The target is a bacterial DUF3553 domain-containing protein.

Target sequence: MIEERGYRLYLRREERVRHRDYPEWGTGRVVETRESSVPGGACFVLVRFSDGQERLFFNDLNDTRCCYYTGILRCLVSLL

Starting antibody Fv, numbered sequentially along each chain: VH: EVQLVESGGGLVQPGGSLRLSCAASGFTLSDLLIHWVRQAPGKGLEWVGWIFARVGITDYADSVKGRFTISADTSKNTAYLQMNSLRAEDTAVYYCARFTSALHYWGQGTLVTVSS VL: DIQMTQSPSSLSASVGDRVTITCRASQDISDKLAWYQQKPGKAPKLLIYSADSLESGVPSRFSGSGSGTDFTLTISSLQPEDFATYYCQQDYDVLLTFGQGTKVEIK

The two are predicted to dock like this:
């Protein structure tokens, strides 16, 4: 049910993503997530992109630095 | 290929200062957390702190807070550990390491000796 | 801080022995535990991440298990090159902590 640690996660492992501003990175896959055990602590995702690089992003939607707000888009199959 | 190379270690007196460098190649340093880990002679591994250079945030172990500062120069793909008010217990080999799913890549270390 | 306690602090074993090292966390860390091997004068080398995932290039005689608070590193058949010190490390929090180390010596 509710937020247990004061955070809302955007991405989870194995999600496919791309970055709006860096198309040269290609498609990314979330390979790992980290959540702090303390309230207000940082939450991260590690994304492996098809350019061969791994990059770290913030993952808590309650954090203004979250990658949702900074250009990471899910590559979801559209149902409509 | 990924490499990390530490430099700047040496002999320094208590109360003195020293700056270590961690030069990265094969990846963009600001894309990941860079950690500093130290090991006193004959002792275990001790985490010192980390930097996420893209956003300029750091954190530190309590044993070094207020005395050590981690920074980065992204144009040189290099992280730094500024050590001030050094004490004998800061004597150690200092490693930088790249965190992904764990500390996968480590430098070879640089020795800091704090001695009168 | 999450404290990590390793057991034993040291052990002696013969080539071919099965070796078991344990690591206990002061709180639930899920599967966020790594194991490292360190030889004298060298940087630590990653063996196991996420409690049970074998790092690329690490021999299959190494295995990890556990979740929550109790974790185990096993070497199924000790080889002469496995003579080293082993560390566990939690990464549940970005404030990393290491166990105190286990020195494995060959009889």
């Amino acid at each position: 049910m509710i937020e247990e640690r004061g955070y809302r996660l955007y991405l989870r492992r194995e999600e496919r993503v791309r970055h709006r501003d860096y198309p040269e990175w290609g498609t990314g896959r979330v390979v790992e997530t980290r959540e702090s055990s303390v309230p207000g602590g940082a939450c991260f995702v590690l994304v492996r992109f098809s350019d061969g690089q791994e990059r770290l992003f913030f993952n808590d939607l309650n954090d203004t630095r979250c990658c949702y707000y900074t250009g990471i888009l899910r590559c979801l199959v559209s149902l409509l | 290929e990924v490499q990390l190379v530490e430099s700047g270690g040496g002999l320094v007196q208590p109360g003195g200062s020293l700056r270590l460098s961690c030069a990265a190649s094969g990846f963009t340093l600001s894309d990941l957390l860079i950690h500093w880990v130290r090991q006193a002679p004959g002792k275990g591994l001790e985490w010192v702190g980390w930097i996420f250079a893209r956003v300029g945030i750091t954190d530190y172990a309590d044993s070094v807070k207020g005395r050590f500062t981690i920074s980065a120069d992204t144009s040189k793909n290099t992280a730094y550990l500024q050590m001030n008010s050094l004490r004998a217990e800061d004597t150690a080999v200092y490693y930088c390491a790249r965190f992904t799913s764990a500390l996968h890549y480590w430098g070879q270390g640089t020795l800091v000796t704090v001695s009168s | 801080d999450i404290q990590m306690t390793q057991s034993p602090s040291s052990l002696s074993a013969s080539v071919g022995d099965r070796v078991t090292i344990t690591c206990r966390a002061s709180q639930d860390i899920s599967d966020k535990l790594a194991w490292y091997q360190q030889k004298p004068g060298k940087a630590p080398k990653l063996l196991i991440y996420s409690a049970d995932s074998l790092e690329s290039g690490v021999p299959s005689r190494f295995s990890g298990s556990g979740s929550g608070t109790d974790f185990t590193l096993t070497i199924s058949s000790l080889q002469p090159e496995d003579f080293a010190t082993y560390y566990c490390q939690q990464d549940y929090d970005v404030l990393l902590t290491f166990g105190q180390g286990t020195k494995v010596e060959i009889k």

Nothing here was tested at the bench: every structure and every effect on binding is a model's prediction.

Incorporating heavy-chain L32->A is predicted to reduce affinity sharply. The leucine only grazes target L46, E54, R55 and L56, yet with alanine the complex cannot be placed reliably. Such light contact does not explain the loss; the leucine may support the shape of CDR-H1.

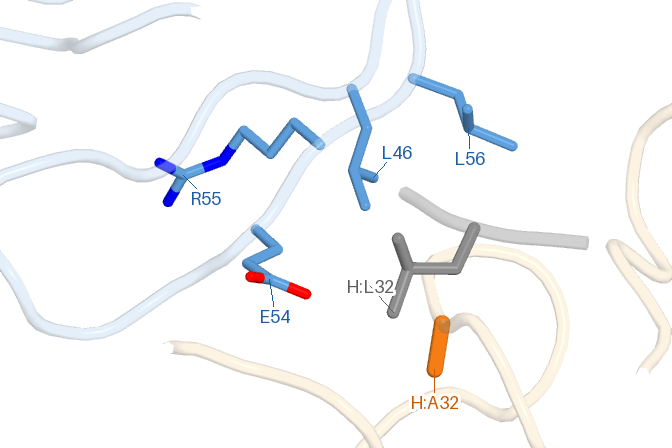
Heavy-chain L32->A near target L46, E54, R55 and L56, with the old side chain gray, the new one orange and target residues blue. Only one of the repeated predictions is pictured each time, with dashes for its possible hydrogen bonds; the text follows the consensus of the predictions, so the two can differ.

Here is the call for heavy-chain F99->W + heavy-chain S101->T + light-chain V94->L: predicted binding is far up. W99 keeps the contact with target R34, while T101 rests against target E32 where serine made a backbone hydrogen bond to R34. Light-chain V94 reached only target F44, but the longer leucine also meets R34, E35, S36 and A42.

Elsewhere, heavy-chain L33 and W50 gain target F44 and heavy-chain V55 gains target R65, while heavy-chain F52 and T100 lose target F58 and L46, respectively. Fuller packing probably helps, though no single substitution can be credited. All three enter the current lead.

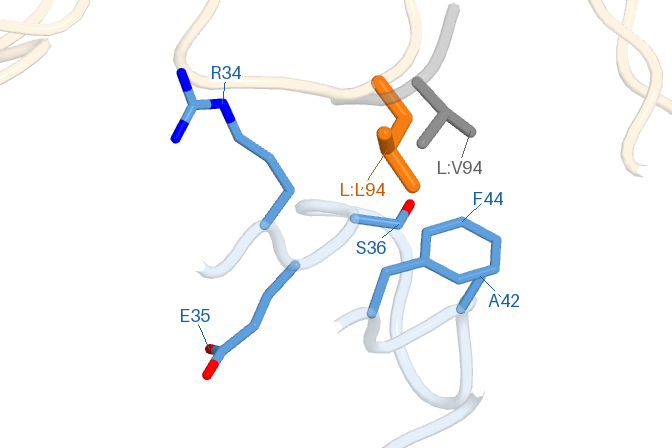
Light-chain V94->L with target R34, E35, S36, A42 and F44.

Light-chain L95->R likely leaves complex formation unaffected. The leucine just brushes target V38, and the arginine finds no lasting partner. Heavy-chain T100 regains target L46, to no evident benefit, and the current lead stays.

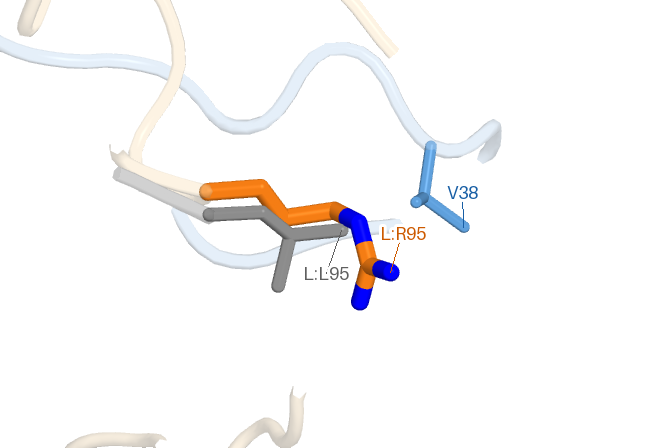
Light-chain L95->R near target V38.

The interface with the target after heavy-chain V55->I is plausibly more stable. In CDR-H2, valine lies against target R65; isoleucine keeps that contact and adds target F58. The extra carbon seems to extend a nonpolar surface to the aromatic ring. I55 joins the current lead.

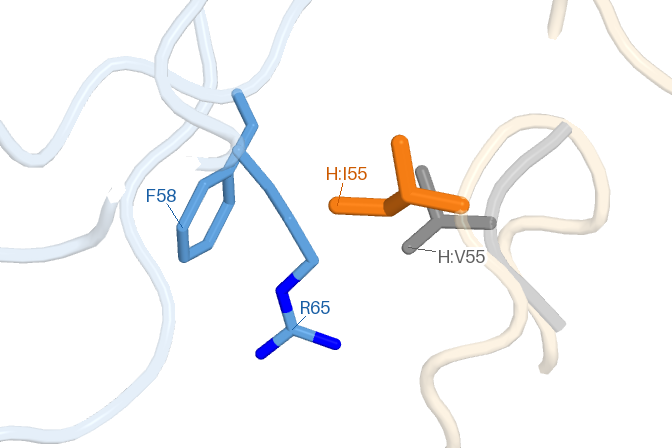
Heavy-chain V55->I with target F58 and R65.

With heavy-chain D31->E + I55->W + I57->H, the binder is expected to bind the target less readily. E31 preserves the salt bridge to target R55 and the backbone hydrogen bond to target L56. W55 adds target T70, but H57 keeps only F58 of the target F44 and F58 pair that isoleucine covered.

Heavy-chain L32 and F52 gain contacts, whereas heavy-chain L33 and W50 lose some, and heavy-chain R54 gives up its hydrogen bond to the target L56 backbone. Poorer coverage of F44 and that missing bond may account for the decline. The set is dropped.

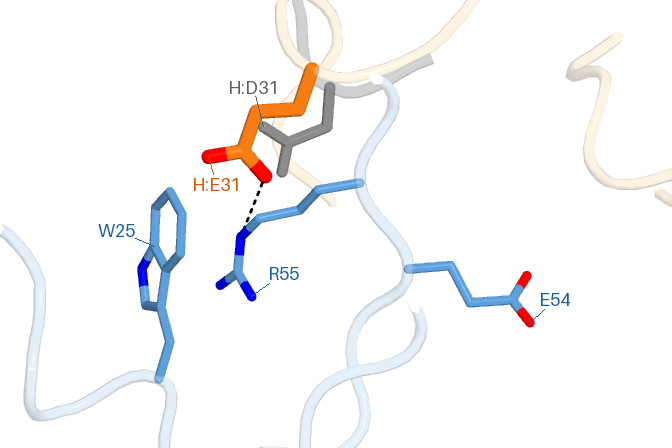
Heavy-chain D31->E with target W25, E54 and R55.

Incorporating heavy-chain S30->N is not expected to alter affinity. Neither small polar side chain holds a contact with the target from this CDR-H1 position, and serine stays.

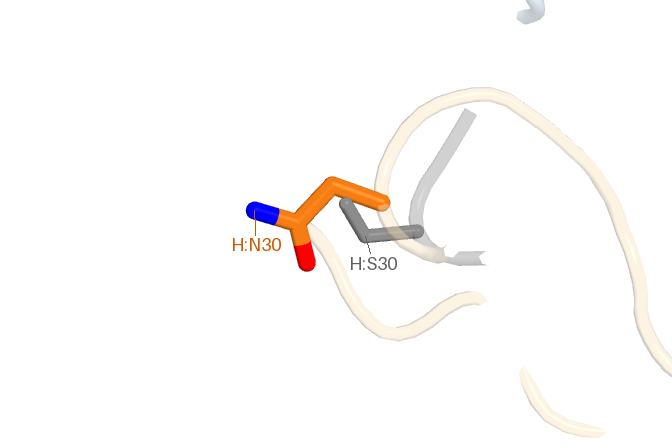
Heavy-chain S30->N, with no target residue close enough to draw.

For heavy-chain F52->M + I57->Q + T100->V, the computed call is that binding is down. M52 still meets target F44 and L56, and position 100 remains at the fringe of target L46 and E54. Q57 trades packing against target F44 and F58 for a hydrogen bond to target R65. That bond may be poor compensation for lost hydrophobic contact, although the missing ring at 52 could also matter. None is kept.

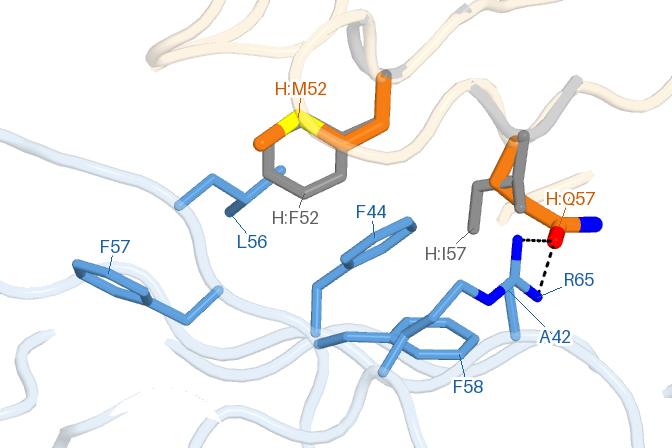
Heavy-chain F52->M + I57->Q with target A42, F44, L56, F57, F58 and R65.

Heavy-chain H104->R likely favors complex formation. Neither residue makes a persistent contact with the target, so the interface offers no direct explanation; an effect on the conformation of CDR-H3 is one possibility. R104 becomes part of the current lead.

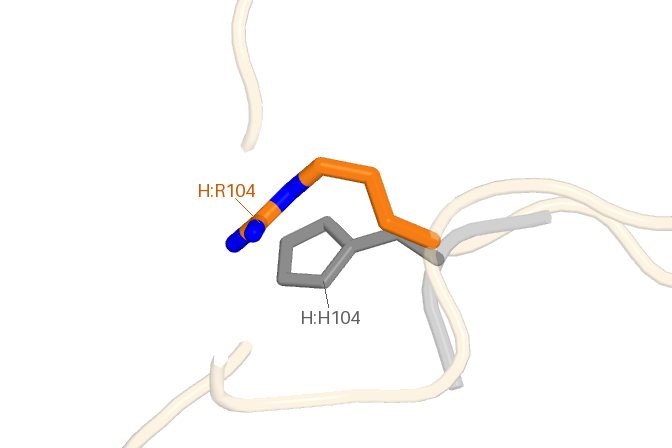
Heavy-chain H104->R, with no target residue close enough to draw.

The interface after heavy-chain S30->N, now tried alongside R104, is plausibly as stable as before. Again neither serine nor asparagine engages the target, and the current lead is unchanged.

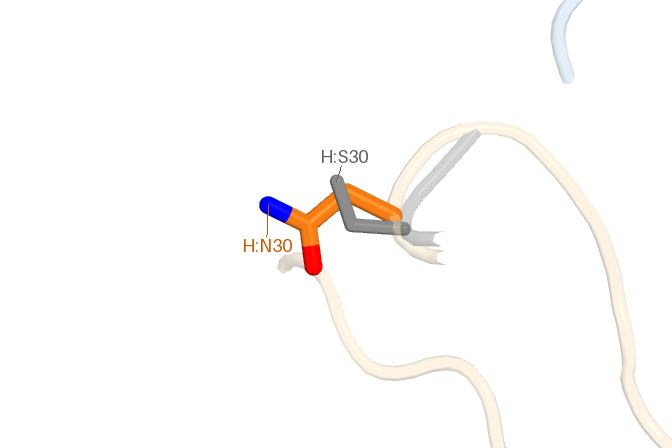
Heavy-chain S30->N, with no target residue near enough to show.

Given heavy-chain F52->L, the binder is predicted to bind the target less readily. Leucine touches the same target residues, F44 and L56, so keeping the same partners is not enough. A broad, flat ring probably fits them better than an aliphatic chain, which also agrees with the earlier methionine variant. F52 stays.

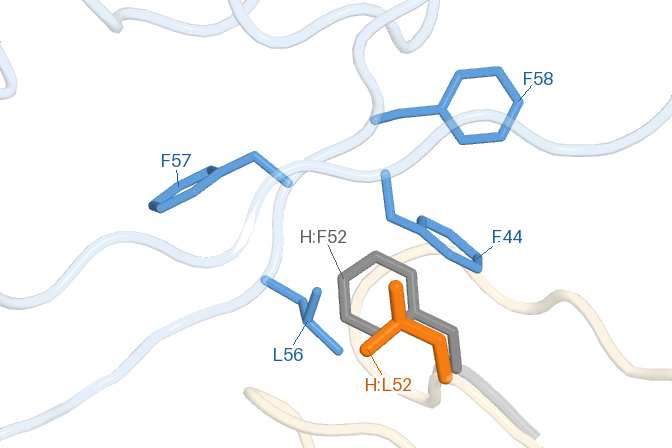
Heavy-chain F52->L with target F44, L56, F57 and F58.

Incorporating heavy-chain L32->D + L33->I + I55->R is predicted to reduce affinity greatly. The binder adopts a different pose. D32 forms a salt bridge with target R34, and I33 retains target F44 but loses L56. R55 leaves target F58 and R65 to lie against E32 and L46, pairing with E32 and E54 while approaching the like-charged R48. These new salt bridges belong to a rearranged interface and evidently do not replace the old fit. The step is discarded.

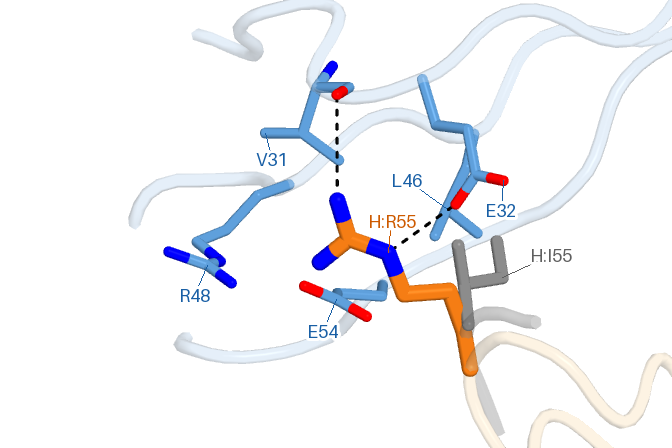
Heavy-chain I55->R, with the old binder laid onto the new pose, beside target V31, E32, L46, R48 and E54.

Here is the call for heavy-chain L33->I alone: modelled binding is far down. Both isomers contact target F44 and L56, and the only contact lost is between light-chain L94 and target A42. That seems too little to explain the drop. Isoleucine branches closer to the backbone and may fit this site poorly, which could also have hurt the previous step. L33 stays.

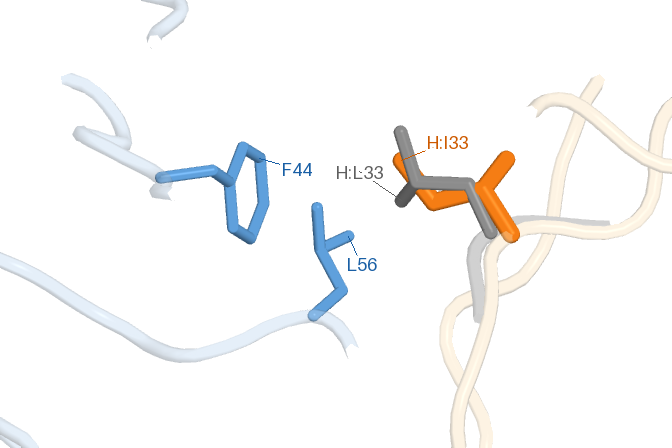
Heavy-chain L33->I with target F44 and L56.

Heavy-chain F52->Y + heavy-chain W99->R + light-chain K32->Y likely disfavors complex formation strongly. No dependable pose emerges, so only the old contacts can guide us. Y52 brings a hydroxyl toward nonpolar target F44 and L56. R99 puts a positive charge where tryptophan lay against target R34 and L46, and Y32 cannot make lysine's salt bridge to target E32. Any of these could contribute, and none is kept.

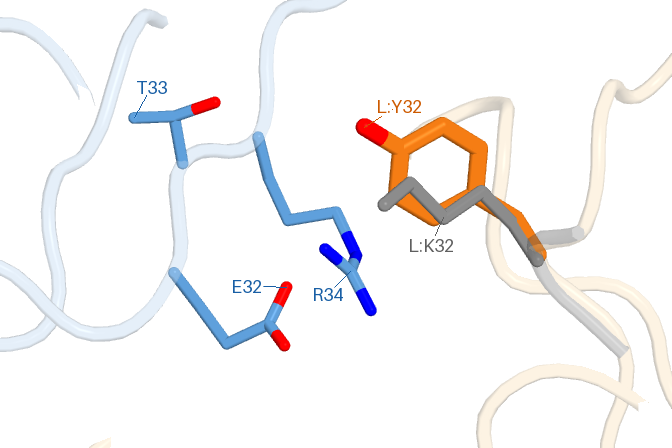
Light-chain K32->Y, with the variant laid onto the earlier pose, beside target E32, T33 and R34.

The interface after heavy-chain D31->Q + heavy-chain R54->F + light-chain D93->T is plausibly much less stable. Neutral Q31 keeps its packing and backbone hydrogen bond but loses the salt bridge to target R55. F54 keeps neither arginine's hydrogen bond to the target L56 backbone nor its contact with target F57. T93 settles against target S37, which aspartate only skimmed, while light-chain L94 loses target S36 and A42. Removing two polar anchors is a probable cause, and the current lead stands.

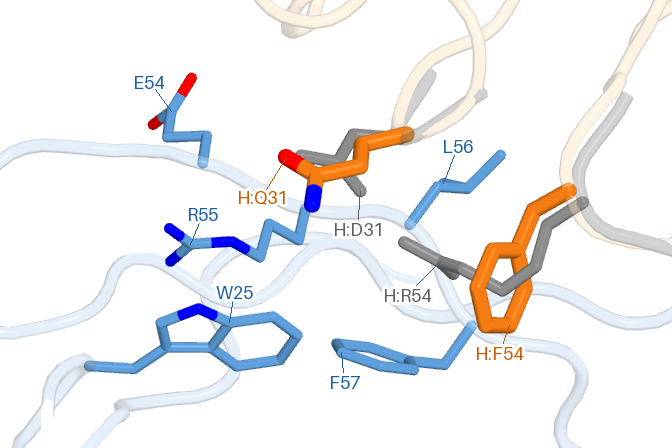
Heavy-chain D31->Q + R54->F with target W25, E54, R55, L56 and F57.

Carrying heavy-chain L33->V + F52->K + I57->F, the binder is expected to bind far less readily. It has no reliable placement on the target. All three original residues contact target F44, with L33 and F52 also covering L56 and I57 covering F58. Shortening one, charging another and enlarging the third may disrupt this hydrophobic cluster. The set is rejected.

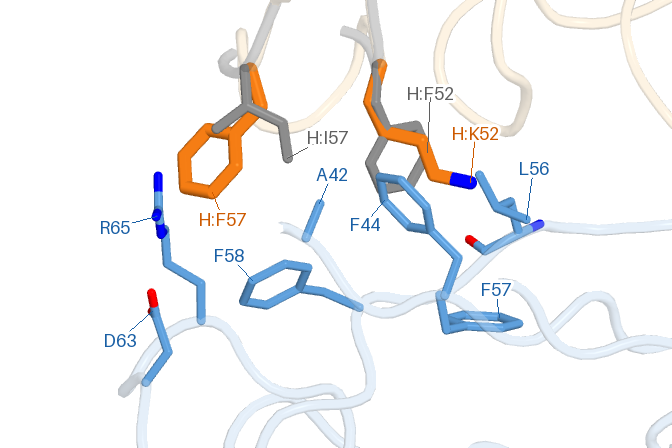
Heavy-chain F52->K + I57->F, with the variant laid onto the earlier pose, beside target A42, F44, L56, F57, F58, D63 and R65.

Incorporating heavy-chain R54->L is predicted to cut affinity steeply. Like phenylalanine earlier, leucine loses both the hydrogen bond to the target L56 backbone and the contact with target F57. This isolated change suggests that the site needs arginine's reach and hydrogen-bond donors, so R54 stays.

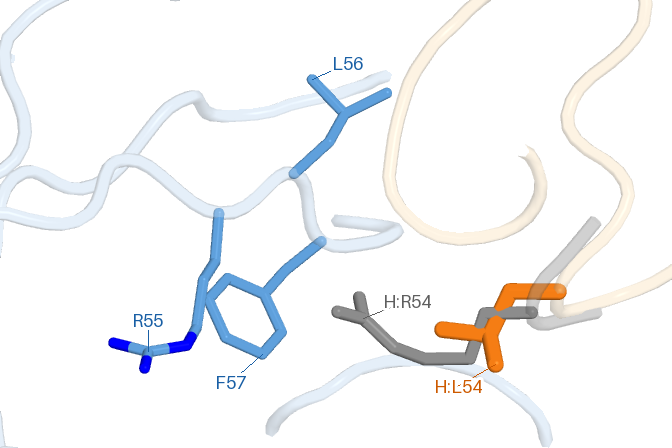
Heavy-chain R54->L with target R55, L56 and F57.

The call for light-chain D91->P is that predicted binding is far down. Proline preserves the backbone hydrogen bond to target R34 but cannot form the salt bridge. Light-chain Y92 gains a backbone hydrogen bond to R34 and heavy-chain F52 gains target F58, yet heavy-chain L33, W50 and I57 all lose target F44. Both the missing charge and a constrained CDR-L3 backbone may be responsible. D91 stays.

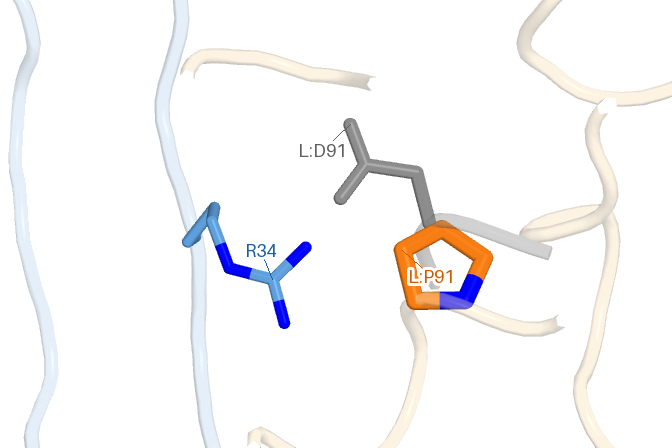
Light-chain D91->P with target R34.

The current lead is therefore the best design overall, carrying heavy-chain V55->I + F99->W + S101->T + H104->R and light-chain V94->L. Its interface is modelled with confidence, and it is predicted to bind far better than the starting antibody.

Final sequence: VH: EVQLVESGGGLVQPGGSLRLSCAASGFTLSDLLIHWVRQAPGKGLEWVGWIFARIGITDYADSVKGRFTISADTSKNTAYLQMNSLRAEDTAVYYCARWTTALRYWGQGTLVTVSS VL: DIQMTQSPSSLSASVGDRVTITCRASQDISDKLAWYQQKPGKAPKLLIYSADSLESGVPSRFSGSGSGTDFTLTISSLQPEDFATYYCQQDYDLLLTFGQGTKVEIK

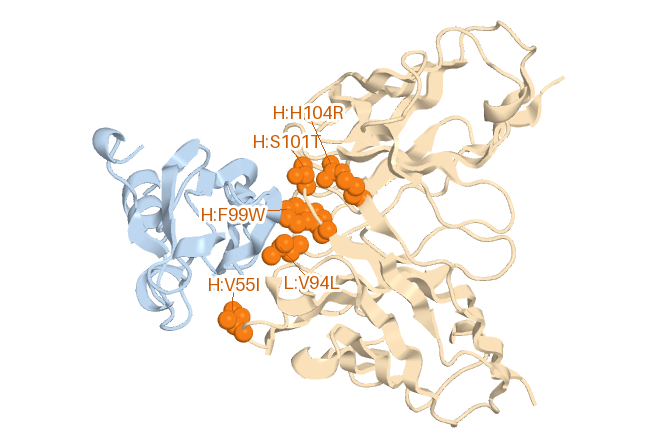
The final complex, with the target pale blue, the binder pale orange and side chains that differ from the start as orange spheres.

The predictions favor closely fitted nonpolar side chains over target F44, L56 and F58: leucine at heavy-chain 33, tryptophan at 50, phenylalanine at 52, and isoleucine at 55 and 57. A leucine at light-chain 94 extends this coverage to target E35, S36 and A42.

Around that patch they favor specific polar partners: heavy-chain D31 for target R55, heavy-chain R54 for the target L56 backbone, light-chain K32 for target E32 and light-chain D91 for target R34. Of these, only R54 and D91 were changed alone. Heavy-chain W99 and T101 lie against target R34 and E32, while heavy-chain L32 and R104 are preferred for reasons the contacts leave unclear.

The predictions argue against shrinking heavy-chain L32, removing the ring at heavy-chain 52, placing a beta-branched residue at heavy-chain 33, or replacing heavy-chain R54 or light-chain D91 with nonpolar residues. New polar contacts bought at the expense of the hydrophobic cluster also fare poorly.